Designing an antibody Fv against a Flavobacterium RelE/ParE toxin

The binder covers a mostly helical face of this type II toxin-antitoxin system toxin, where nonpolar side chains from the helices and a neighbouring strand lie between charged patches. All structures here are computed, and every gain, loss or tie is likewise an estimate, not a measurement.

Target: MRKVIISNRAKSNATRIFEYLEAKWSVRIKEEFADKLAKTIDTIRDNPESFPKSGINKNQYRCVVSKQTTLYYRFNSKEIRVLALFDTRMNPEKIKKIK

Starting Fv: VH: EVQLVQSGAEVKKPGASVKVSCKASGYTFTDTDMYWVRQAPGQGLEWIGEIDADSSKTNFNEKFKSRATLTVDTSTSTAYLELSSLRSEDTAVYYCARGKEMQYWGQGTLVTVSS VL: DIQMTQSPSSLSASVGDRVTITCKASQNVRSRLAWFQQKPGKAPKGLIYSTFFLQSGVPSRFSGSGSGTDFTLTISSLQPEDFATYYCQQRSSTPWTFGQGTKVEIK

A model of the two together, with the target as the first chain:
């Protein structure tokens, strides 16, 4: 069974998304996203080769968490490493639109 | 700042009821659930139930379902736990906690049940 | 009900030590496990949700790992404010059960 490791970048990405969702939307929306993220990690652990490879880096995979959020990971026989989360709502241009 | 402020300590006799309040501030009260957990002296934590602050929909630990009532008053942002038919083993500190993640808890309400 | 068993029940450690606490579930709870900290005379507070994710304001020295039935809370460099009792809780199936606690003491 592979160990799941969340990188410091991915932890920071998740924290920013959680804070954004709670502040901009609601606690309930944040809670729903956290549940989706946990389920996504469970699914990756069960079958890590089943998701598309990233076209950017060798041996990197991506998995859609929600319409707005994609999770990037790598794995080997011992571990699954969550590398980053990308969320389009955290785009600088989206911040300008809110203003 | 999220705050949950609970009502004061209670002393009750067996067979009585107690009603504990939990006043929330620092967030939109109807955005999530309120959880209730108790801790008997020197013991661990035990989940009682939760209530959706918007719909008043409840979910209970079966152990308490017949004796526990959860309510909210959205006009005062206050949740209530009522526990009836009290017994000595119900002596505990009762906590409210906000949301599924239970990040923030009230200060606790000691309920002592003694003859 | 899903039983949650923590080990050790207590431990003594010095400031700066790496501390590891384990939590074992009687059934598969996948990643639906939370960690809480409780100081004497105080209410618990949430540390980690869904095995991995730090609650807002929780220092990065705390980390969680595991899946299924075996889970670990790690404090990479123990600080004076970390002397407390730690509880795990499963959120997979009602009732939402807690472990019995692990007390982390000075020394």
């Amino acid at each position: 069974m592979r160990k799941v490791i969340i990188s410091n970048r991915a932890k920071s990405n998740a924290t920013r998304i959680f804070e954004y969702l709670e502040a901009k939307w609601s606690v309930r929306i944040k809670e729903e996203f956290a549940d989706k993220l946990a389920k996504t990690i469970d699914t990756i652990r069960d079958n890590p080769e089943s998701f598309p490879k990233s076209g950017i880096n060798k041996n990197q995979y991506r998995c859609v968490v929600s319409k707005q959020t994609t999770l990037y990971y790598r794995f080997n026989s011992k571990e699954i490493r969550v590398l980053a989360l990308f969320d389009t709502r955290m785009n600088p241009e989206k911040i300008k639109k809110i203003k | 700042e999220v705050q949950l402020v609970q009502s004061g300590a209670e002393v009750k006799k067996p067979g009585a009821s107690v009603k504990v309040s939990c006043k929330a501030s620092g967030y939109t009260f109807t955005d999530t659930d309120m959880y209730w957990v108790r801790q008997a002296p020197g013991q661990g934590l035990e989940w009682i139930g939760e209530i959706d602050a918007d719909s008043s929909k409840t979910n209970f630990n079966e152990k308490f379902k017949s004796r526990a009532t959860l309510t909210v008053d959205t006009s005062t942002s206050t949740a209530y736990l009522e526990l009836s038919s009290l017994r000595s083993e119900d002596t505990a500190v009762y906590y409210c906690a906000r949301g599924k993640e239970m990040q923030y808890w009230g200060q606790g309400t000691l309920v002592t049940v003694s003859s | 009900d899903i039983q949650m068993t923590q080990s050790p029940s207590s431990l003594s450690a010095s400031v700066g030590d790496r501390v590891t606490i384990t939590c074992k579930a009687s059934q598969n709870v996948r990643s639906r496990l939370a960690w809480f900290q409780q100081k004497p005379g105080k209410a618990p507070k949430g540390l980690i949700y869904s095995t991995f994710f730090l609650q807002s304001g929780v220092p990065s020295r705390f980390s969680g790992s595991g899946s299924g039935t075996d889970f670990t809370l790690t404090i990479s460099s123990l600080q004076p404010e970390d002397f407390a009792t730690y509880y795990c809780q499963q959120r997979s199936s009602t009732p939402w059960t807690f472990g019995q606690g692990t007390k982390v003491e000075i020394k």

Binder residues are labelled HC (heavy chain) or LC (light chain); unlabelled residues are the target's. Numbering runs sequentially along each chain. Initially, the HC meets E22 and the stretch from S26 to D35, while the LC covers V4, I6, A14, F18, L37 and I41 and reaches D42, R45 and D46. Each design is made from, and compared with, the best so far, called the template.

1. What happens with HC E101P in CDR-H3, plus LC S50G and LC F52Q in CDR-L2? Prediction: the design ranks far worse, and the template stays. In the template, HC E101 forms a salt bridge with K30, LC S50 grazes A34 and A38, and LC F52 packs against V4, I6 and I41. No reliable pose emerges for the mutant. Losing a charge pair and a nonpolar ring together may be responsible.

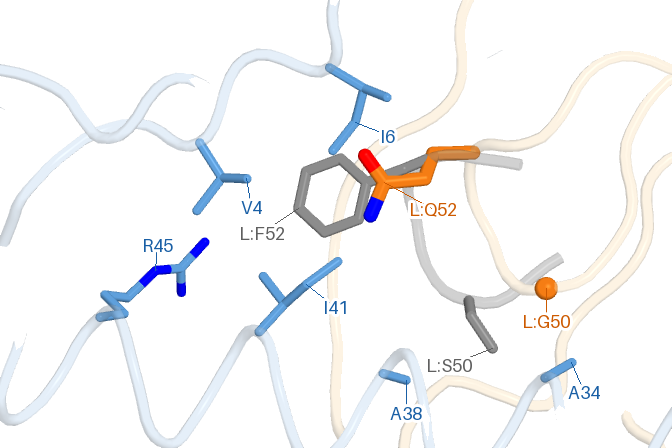
LC F52Q and LC S50G near target V4, I6, A34, A38 and I41, with old side chains gray, new ones orange and target residues blue. The close-ups each come from a single predicted structure, whose polar contacts are dashed; only those that persist from model to model count as bonds in the text.

2. How does tryptophan fare at HC D33W in CDR-H1 and LC F52W? Prediction: affinity increases, and this design becomes the template. HC 33 gives up a salt bridge with R28 for a marginal contact, while LC W52 keeps the packing against V4, I6 and I41. The larger ring may bury more nonpolar surface, but neither mutation is tested alone.

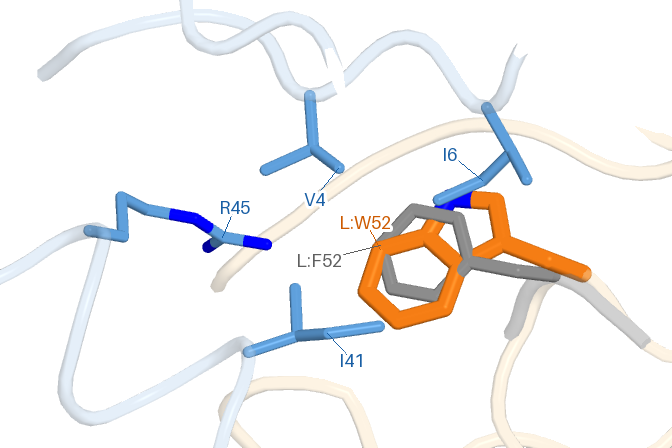
LC F52W with target V4, I6, I41 and R45.

3. What follows from HC G99K in CDR-H3, LC Y49I in the framework and LC W52Y? Prediction: binding is much weaker, so none is kept. LC 49 loses its packing on F18 and now only brushes A34. LC Y52 retains the tryptophan's partners, and HC 99 still hardly reaches E31. Elsewhere, HC T30 and HC D31 lose hydrogen bonds to R28, and LC R32 its salt bridge with D42, suggesting a disturbance across both chains.

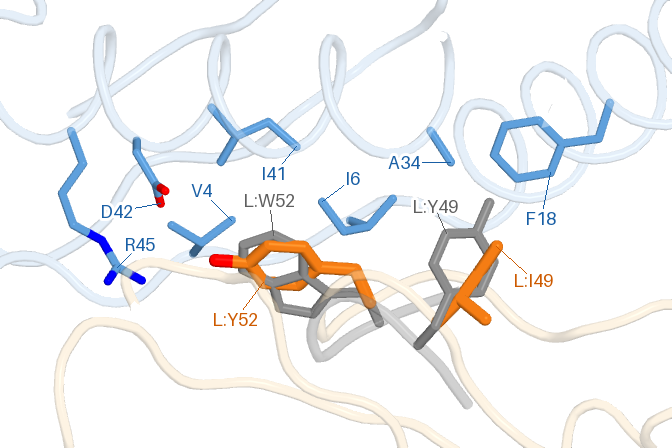
LC W52Y and LC Y49I with target V4, I6, F18, A34 and I41.

4. And HC E101D with LC Y49V and, in CDR-L2, LC F53Y? Prediction: the ranking is about the same, and the template stands. The shorter HC D101 still pairs with K30. LC V49 lets go of F18 and A34, while LC Y53 keeps A14 and F18 and trades L37 for T15. LC W52 leaves V4 but gains K11, A14 and L37, perhaps offsetting the losses.

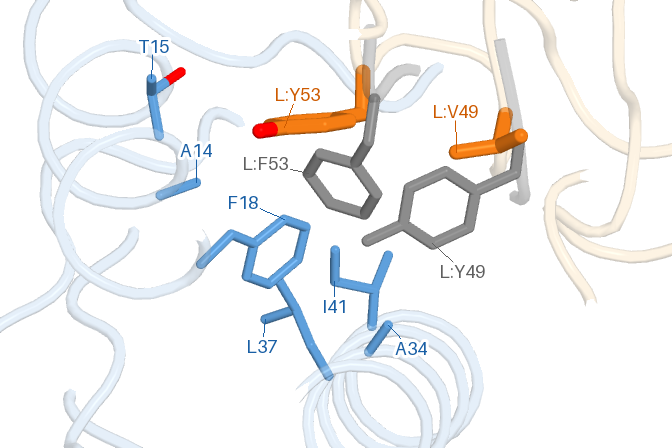
LC F53Y and LC Y49V with target A14, T15, F18, A34 and L37.

5. What about two asparagines, LC R32N in CDR-L1 and LC S92N in CDR-L3? Prediction: affinity is essentially unchanged, and neither is adopted. LC 92 makes no stable contact either way. LC 32 loses its salt bridge with D42 but also stops pressing a positive charge against K39, so the two effects may cancel.

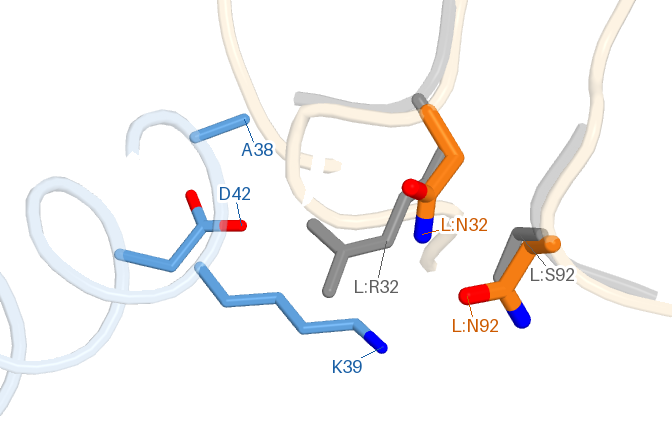
LC R32N and LC S92N with target A38, K39 and D42.

6. What is the effect of LC R30H in CDR-L1 with LC F53D? Prediction: the design binds far more weakly and is dropped. The histidine still touches D42 but lacks the arginine's salt bridges with D42 and D46, and LC R32 loses its bridge too. LC D53 keeps only F18, leaving A14 and L37. Removing a positive charge from an acidic patch and putting a negative one on a nonpolar patch could both be costly.

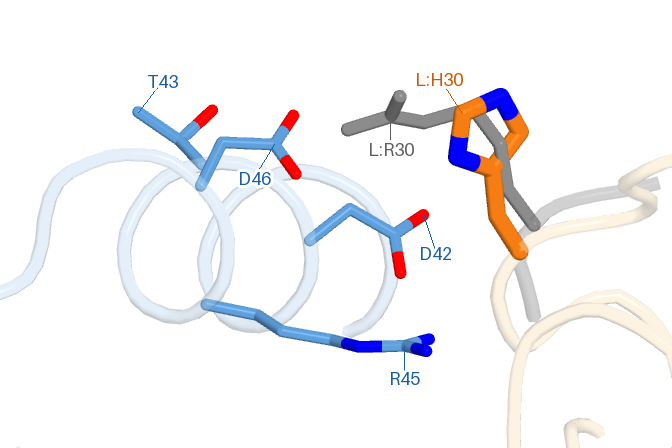
LC R30H with target D42, T43, R45 and D46.

7. What comes of replacing two serines, LC S31N in CDR-L1 and LC S50Y? Prediction: the pair strengthens binding and is carried forward. LC N31 keeps the hydrogen bond to D42 and adds one to the backbone of A38. Where serine scarcely reached A38, LC Y50 packs against both A34 and A38, whose small side chains plausibly leave room for a ring. These gains seem to outweigh the lost contacts of LC R30 with D46 and LC Y49 with A34.

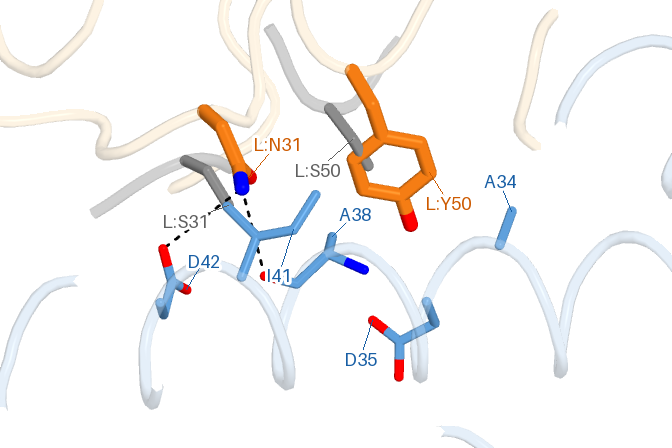
LC S31N and LC S50Y with target A34, D35, A38 and D42.

8. How do HC A53H in CDR-H2, LC N31T and LC S93K in CDR-L3 perform? Prediction: they rank much worse and are discarded. LC T31 loses the hydrogen bonds to A38 and D42, while HC 53 and LC 93 have no lasting contact before or after. The pose shifts, and CDR-H1 loses contacts with V27 and R28. The local changes do not reveal which mutation moves it.

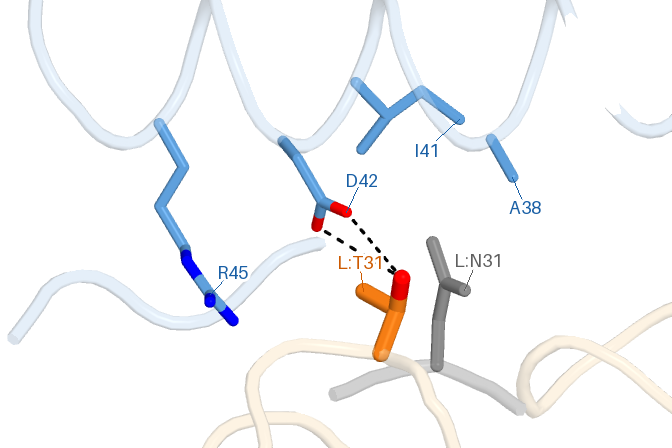
LC N31T with target A38, I41, D42 and R45.

9. What if LC R32D accompanies LC Y50M? Prediction: affinity decreases, so the template is retained. LC M50 still covers A34 and A38 and adds L37. LC D32 loses the salt bridge with D42, and LC N31 its bond to A38. Since asparagine at LC 32 is tolerated in design 5, a negative charge near D42 may matter more than the missing bridge.

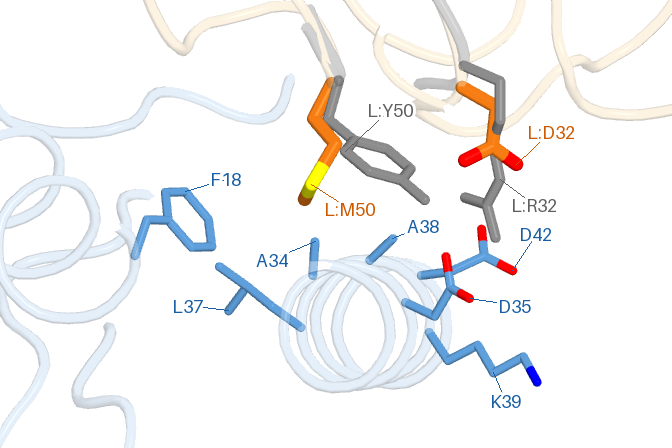
LC Y50M and LC R32D with target A34, L37, A38, K39 and D42.

10. Where do HC G99L, LC R32M and LC F53Y lead? Prediction: the design ranks far below the template and is set aside. It has no dependable pose, so new contacts cannot be read. LC M32 cannot replace the salt bridge with D42, and leucine adds bulk where HC G99 only skimmed E31. Both replacements of this glycine accompany large drops, hinting that the loop needs its small size or flexibility.

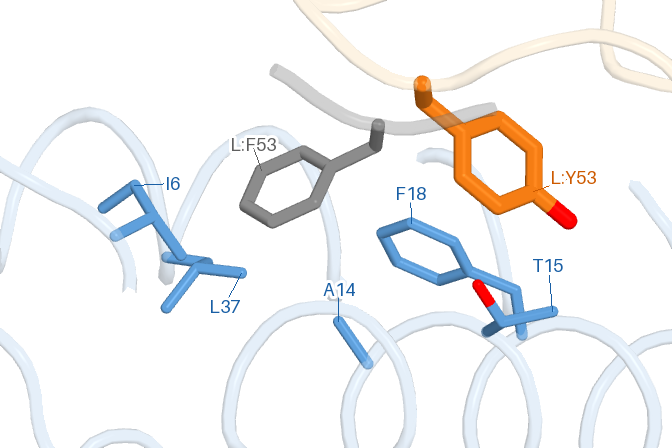
LC F53Y with target I6, A14, T15, F18 and L37.

11. What results from combining LC N31T, LC W52F and LC F53Y? Prediction: the design binds more tightly and takes over as template. LC T31 again gives up the bonds to A38 and D42. LC F52 holds V4, I6 and K11 but leaves I41, and LC Y53 holds A14 and F18 but leaves L37. The gains appear in the framework: LC G64 hydrogen-bonds through its backbone to K11, and LC S67 packs on V4 and bonds to its backbone. The trio may let the LC settle closer to the strand, and the threonine evidently need not be harmful.

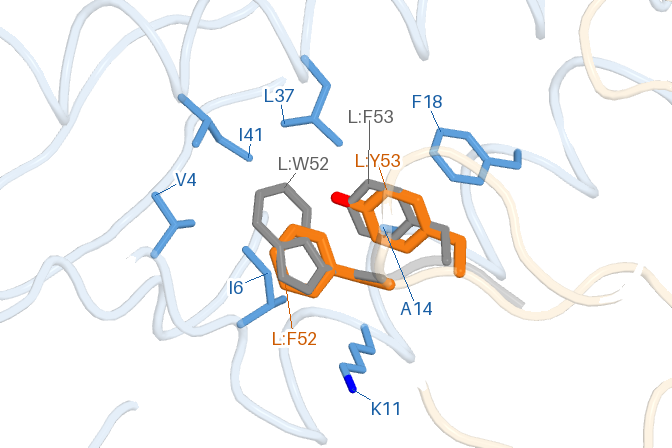
LC F53Y and LC W52F with target V4, I6, K11, A14 and F18.

12. How does the reversion HC W33D fare with HC D54Y in CDR-H2? Prediction: the two designs rank about level, and the template remains. Both positions only graze R28 before and after, and the restored aspartate does not recover its salt bridge. Tryptophan at HC 33 therefore looks dispensable in this setting.

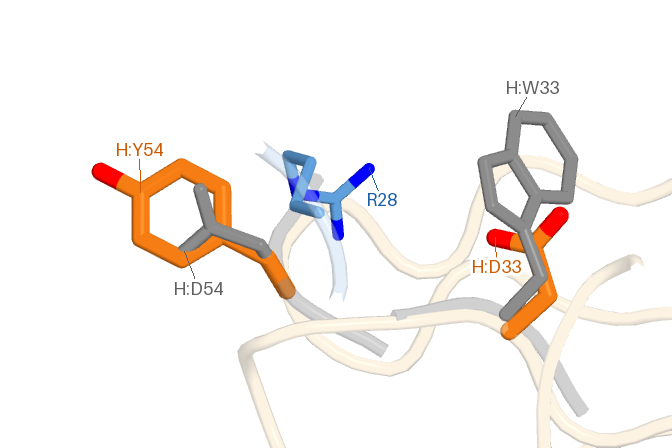
HC W33D and HC D54Y with target R28.

13. What do HC E101L and LC Y50F do? Prediction: binding hardly changes, and neither is kept. HC L101 forfeits the salt bridge with K30, but packs against E31 where glutamate brought like charges together, possibly an even trade. LC F50 covers A34, D35 and A38 just as tyrosine does, suggesting that the hydroxyl contributes little.

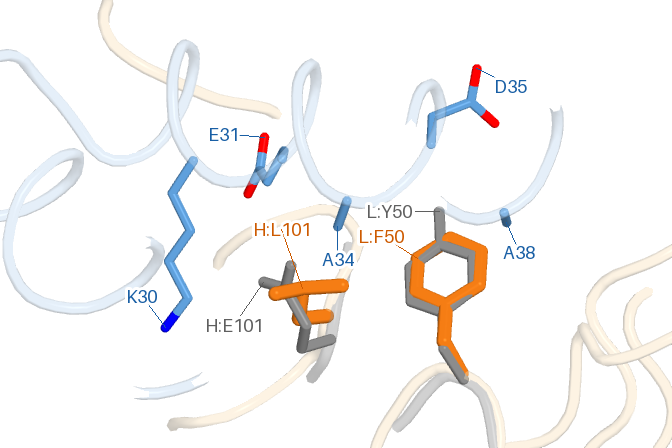
LC Y50F and HC E101L with target K30, E31, A34, D35 and A38.

14. What happens on pairing HC D31E in CDR-H1 with LC F52H? Prediction: the pair weakens binding greatly and is rejected. Despite keeping the charge, HC E31 loses the backbone-mediated hydrogen bonds to R28, so loop geometry may be at stake. The more polar LC H52 retains I6 but not V4 or K11. LC G64 also parts from K11, and LC R30 from D42.

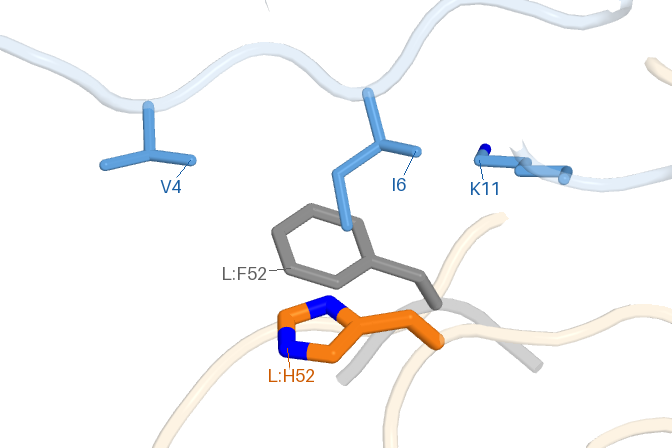
LC F52H with target V4, I6 and K11.

15. What about HC D31R, HC R98Y in CDR-H3 and LC Y50F? Prediction: affinity falls sharply, leaving the template in place. HC 31 swaps its bonds with R28 for one to the backbone of A23, and HC 98 loses its salt bridge with E22. The pose shifts, HC D52 separates from R28, and LC F50 leaves D35 to add F18 and L37. As LC Y50F is tolerated in design 13, the HC mutations are the likelier cause.

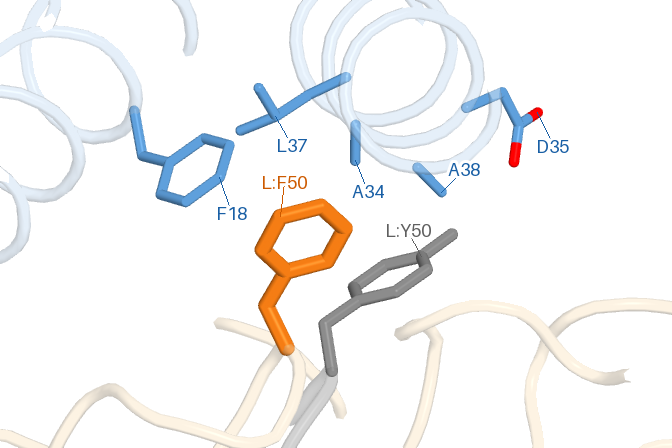
LC Y50F with target F18, A34, D35, L37 and A38.

16. How do HC K100L in CDR-H3, LC N28R in CDR-L1 and LC F52G turn out? Prediction: the design ranks far worse and is not retained. No trustworthy pose is found. In the template, HC K100 packs and hydrogen-bonds against E31, LC N28 lies at the fringe of R45, and LC F52 covers V4, I6 and K11. Removing that ring, or placing arginine near R45, could contribute, as could losing the lysine.

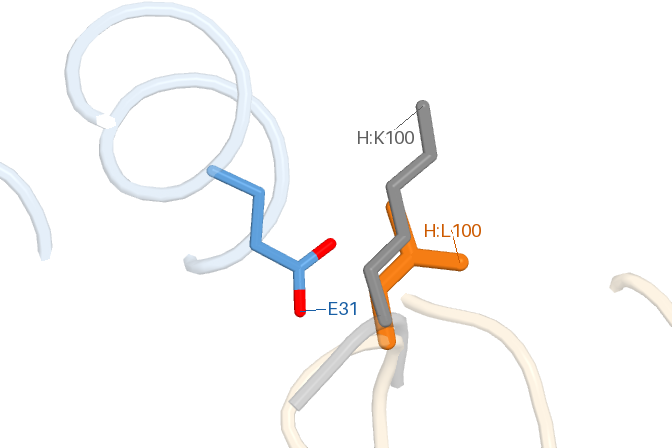
HC K100L with target E31.

17. What is the result of HC T32K and HC W33Y, neighbours in CDR-H1? Prediction: binding is much worse, and the template holds. HC T32 packs on V27 and hydrogen-bonds to E31, whereas the lysine makes no steady contact. HC 33 loses its faint touch on R28, and the backbone bonds from HC T30 and HC D31 to R28 disappear. A long lysine may not fit the threonine's place, displacing the loop.

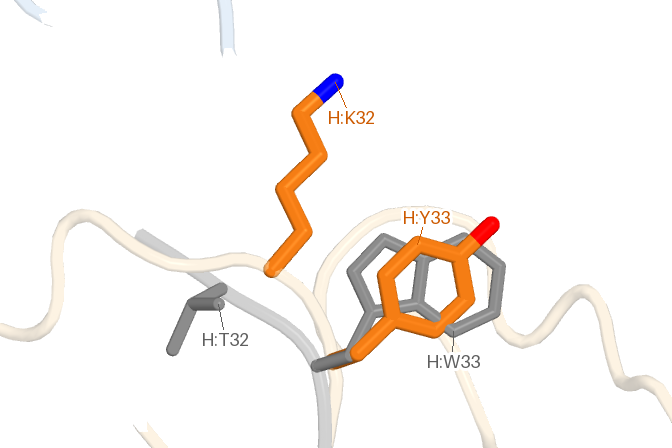
HC T32K and HC W33Y, with the old binder overlaid on the new pose and no target residue close enough to draw.

The best overall is design 11, which ranks far better than the start and has a confidently predicted interface. It carries HC D33W, LC S31T, LC S50Y and LC F53Y, with LC 52 back at phenylalanine.

Final Fv: VH: EVQLVQSGAEVKKPGASVKVSCKASGYTFTDTWMYWVRQAPGQGLEWIGEIDADSSKTNFNEKFKSRATLTVDTSTSTAYLELSSLRSEDTAVYYCARGKEMQYWGQGTLVTVSS VL: DIQMTQSPSSLSASVGDRVTITCKASQNVRTRLAWFQQKPGKAPKGLIYYTFYLQSGVPSRFSGSGSGTDFTLTISSLQPEDFATYYCQQRSSTPWTFGQGTKVEIK

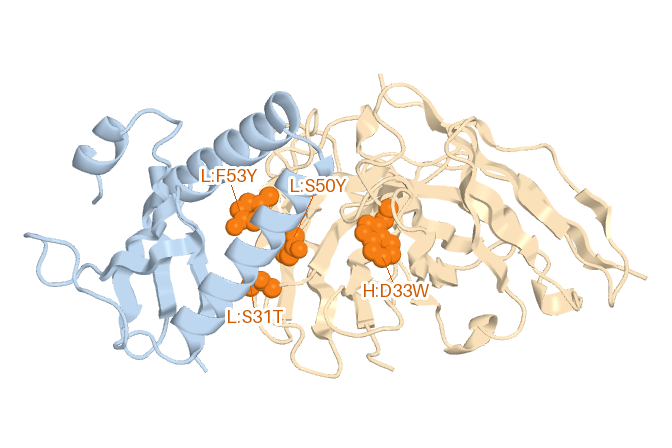
The final complex, with the target pale blue, the binder pale orange and side chains that differ from the start as orange spheres.

What does this target want from a binder? With the caution that mutations are only tested in groups, the predictions favor aromatic coverage by CDR-L2: tyrosine or phenylalanine at LC 50 over A34 and A38, phenylalanine or tryptophan at LC 52 over V4 and I6, and tyrosine or phenylalanine at LC 53 over A14 and F18. They also favor arginine at LC 30 beside D42, supported by the more replaceable LC R32.

On the HC, they favor keeping HC T30, HC D31 and the small HC T32 against V27, R28 and E31, along with HC D52 facing R28, HC R98 facing E22 and HC K100 against E31. HC 33 and HC 101 appear more forgiving. The changes to avoid, on these predictions, are bulk at HC 99, longer side chains at HC 31 or HC 32, an acid at LC 32 or LC 53, and small or polar replacements for the ring at LC 52.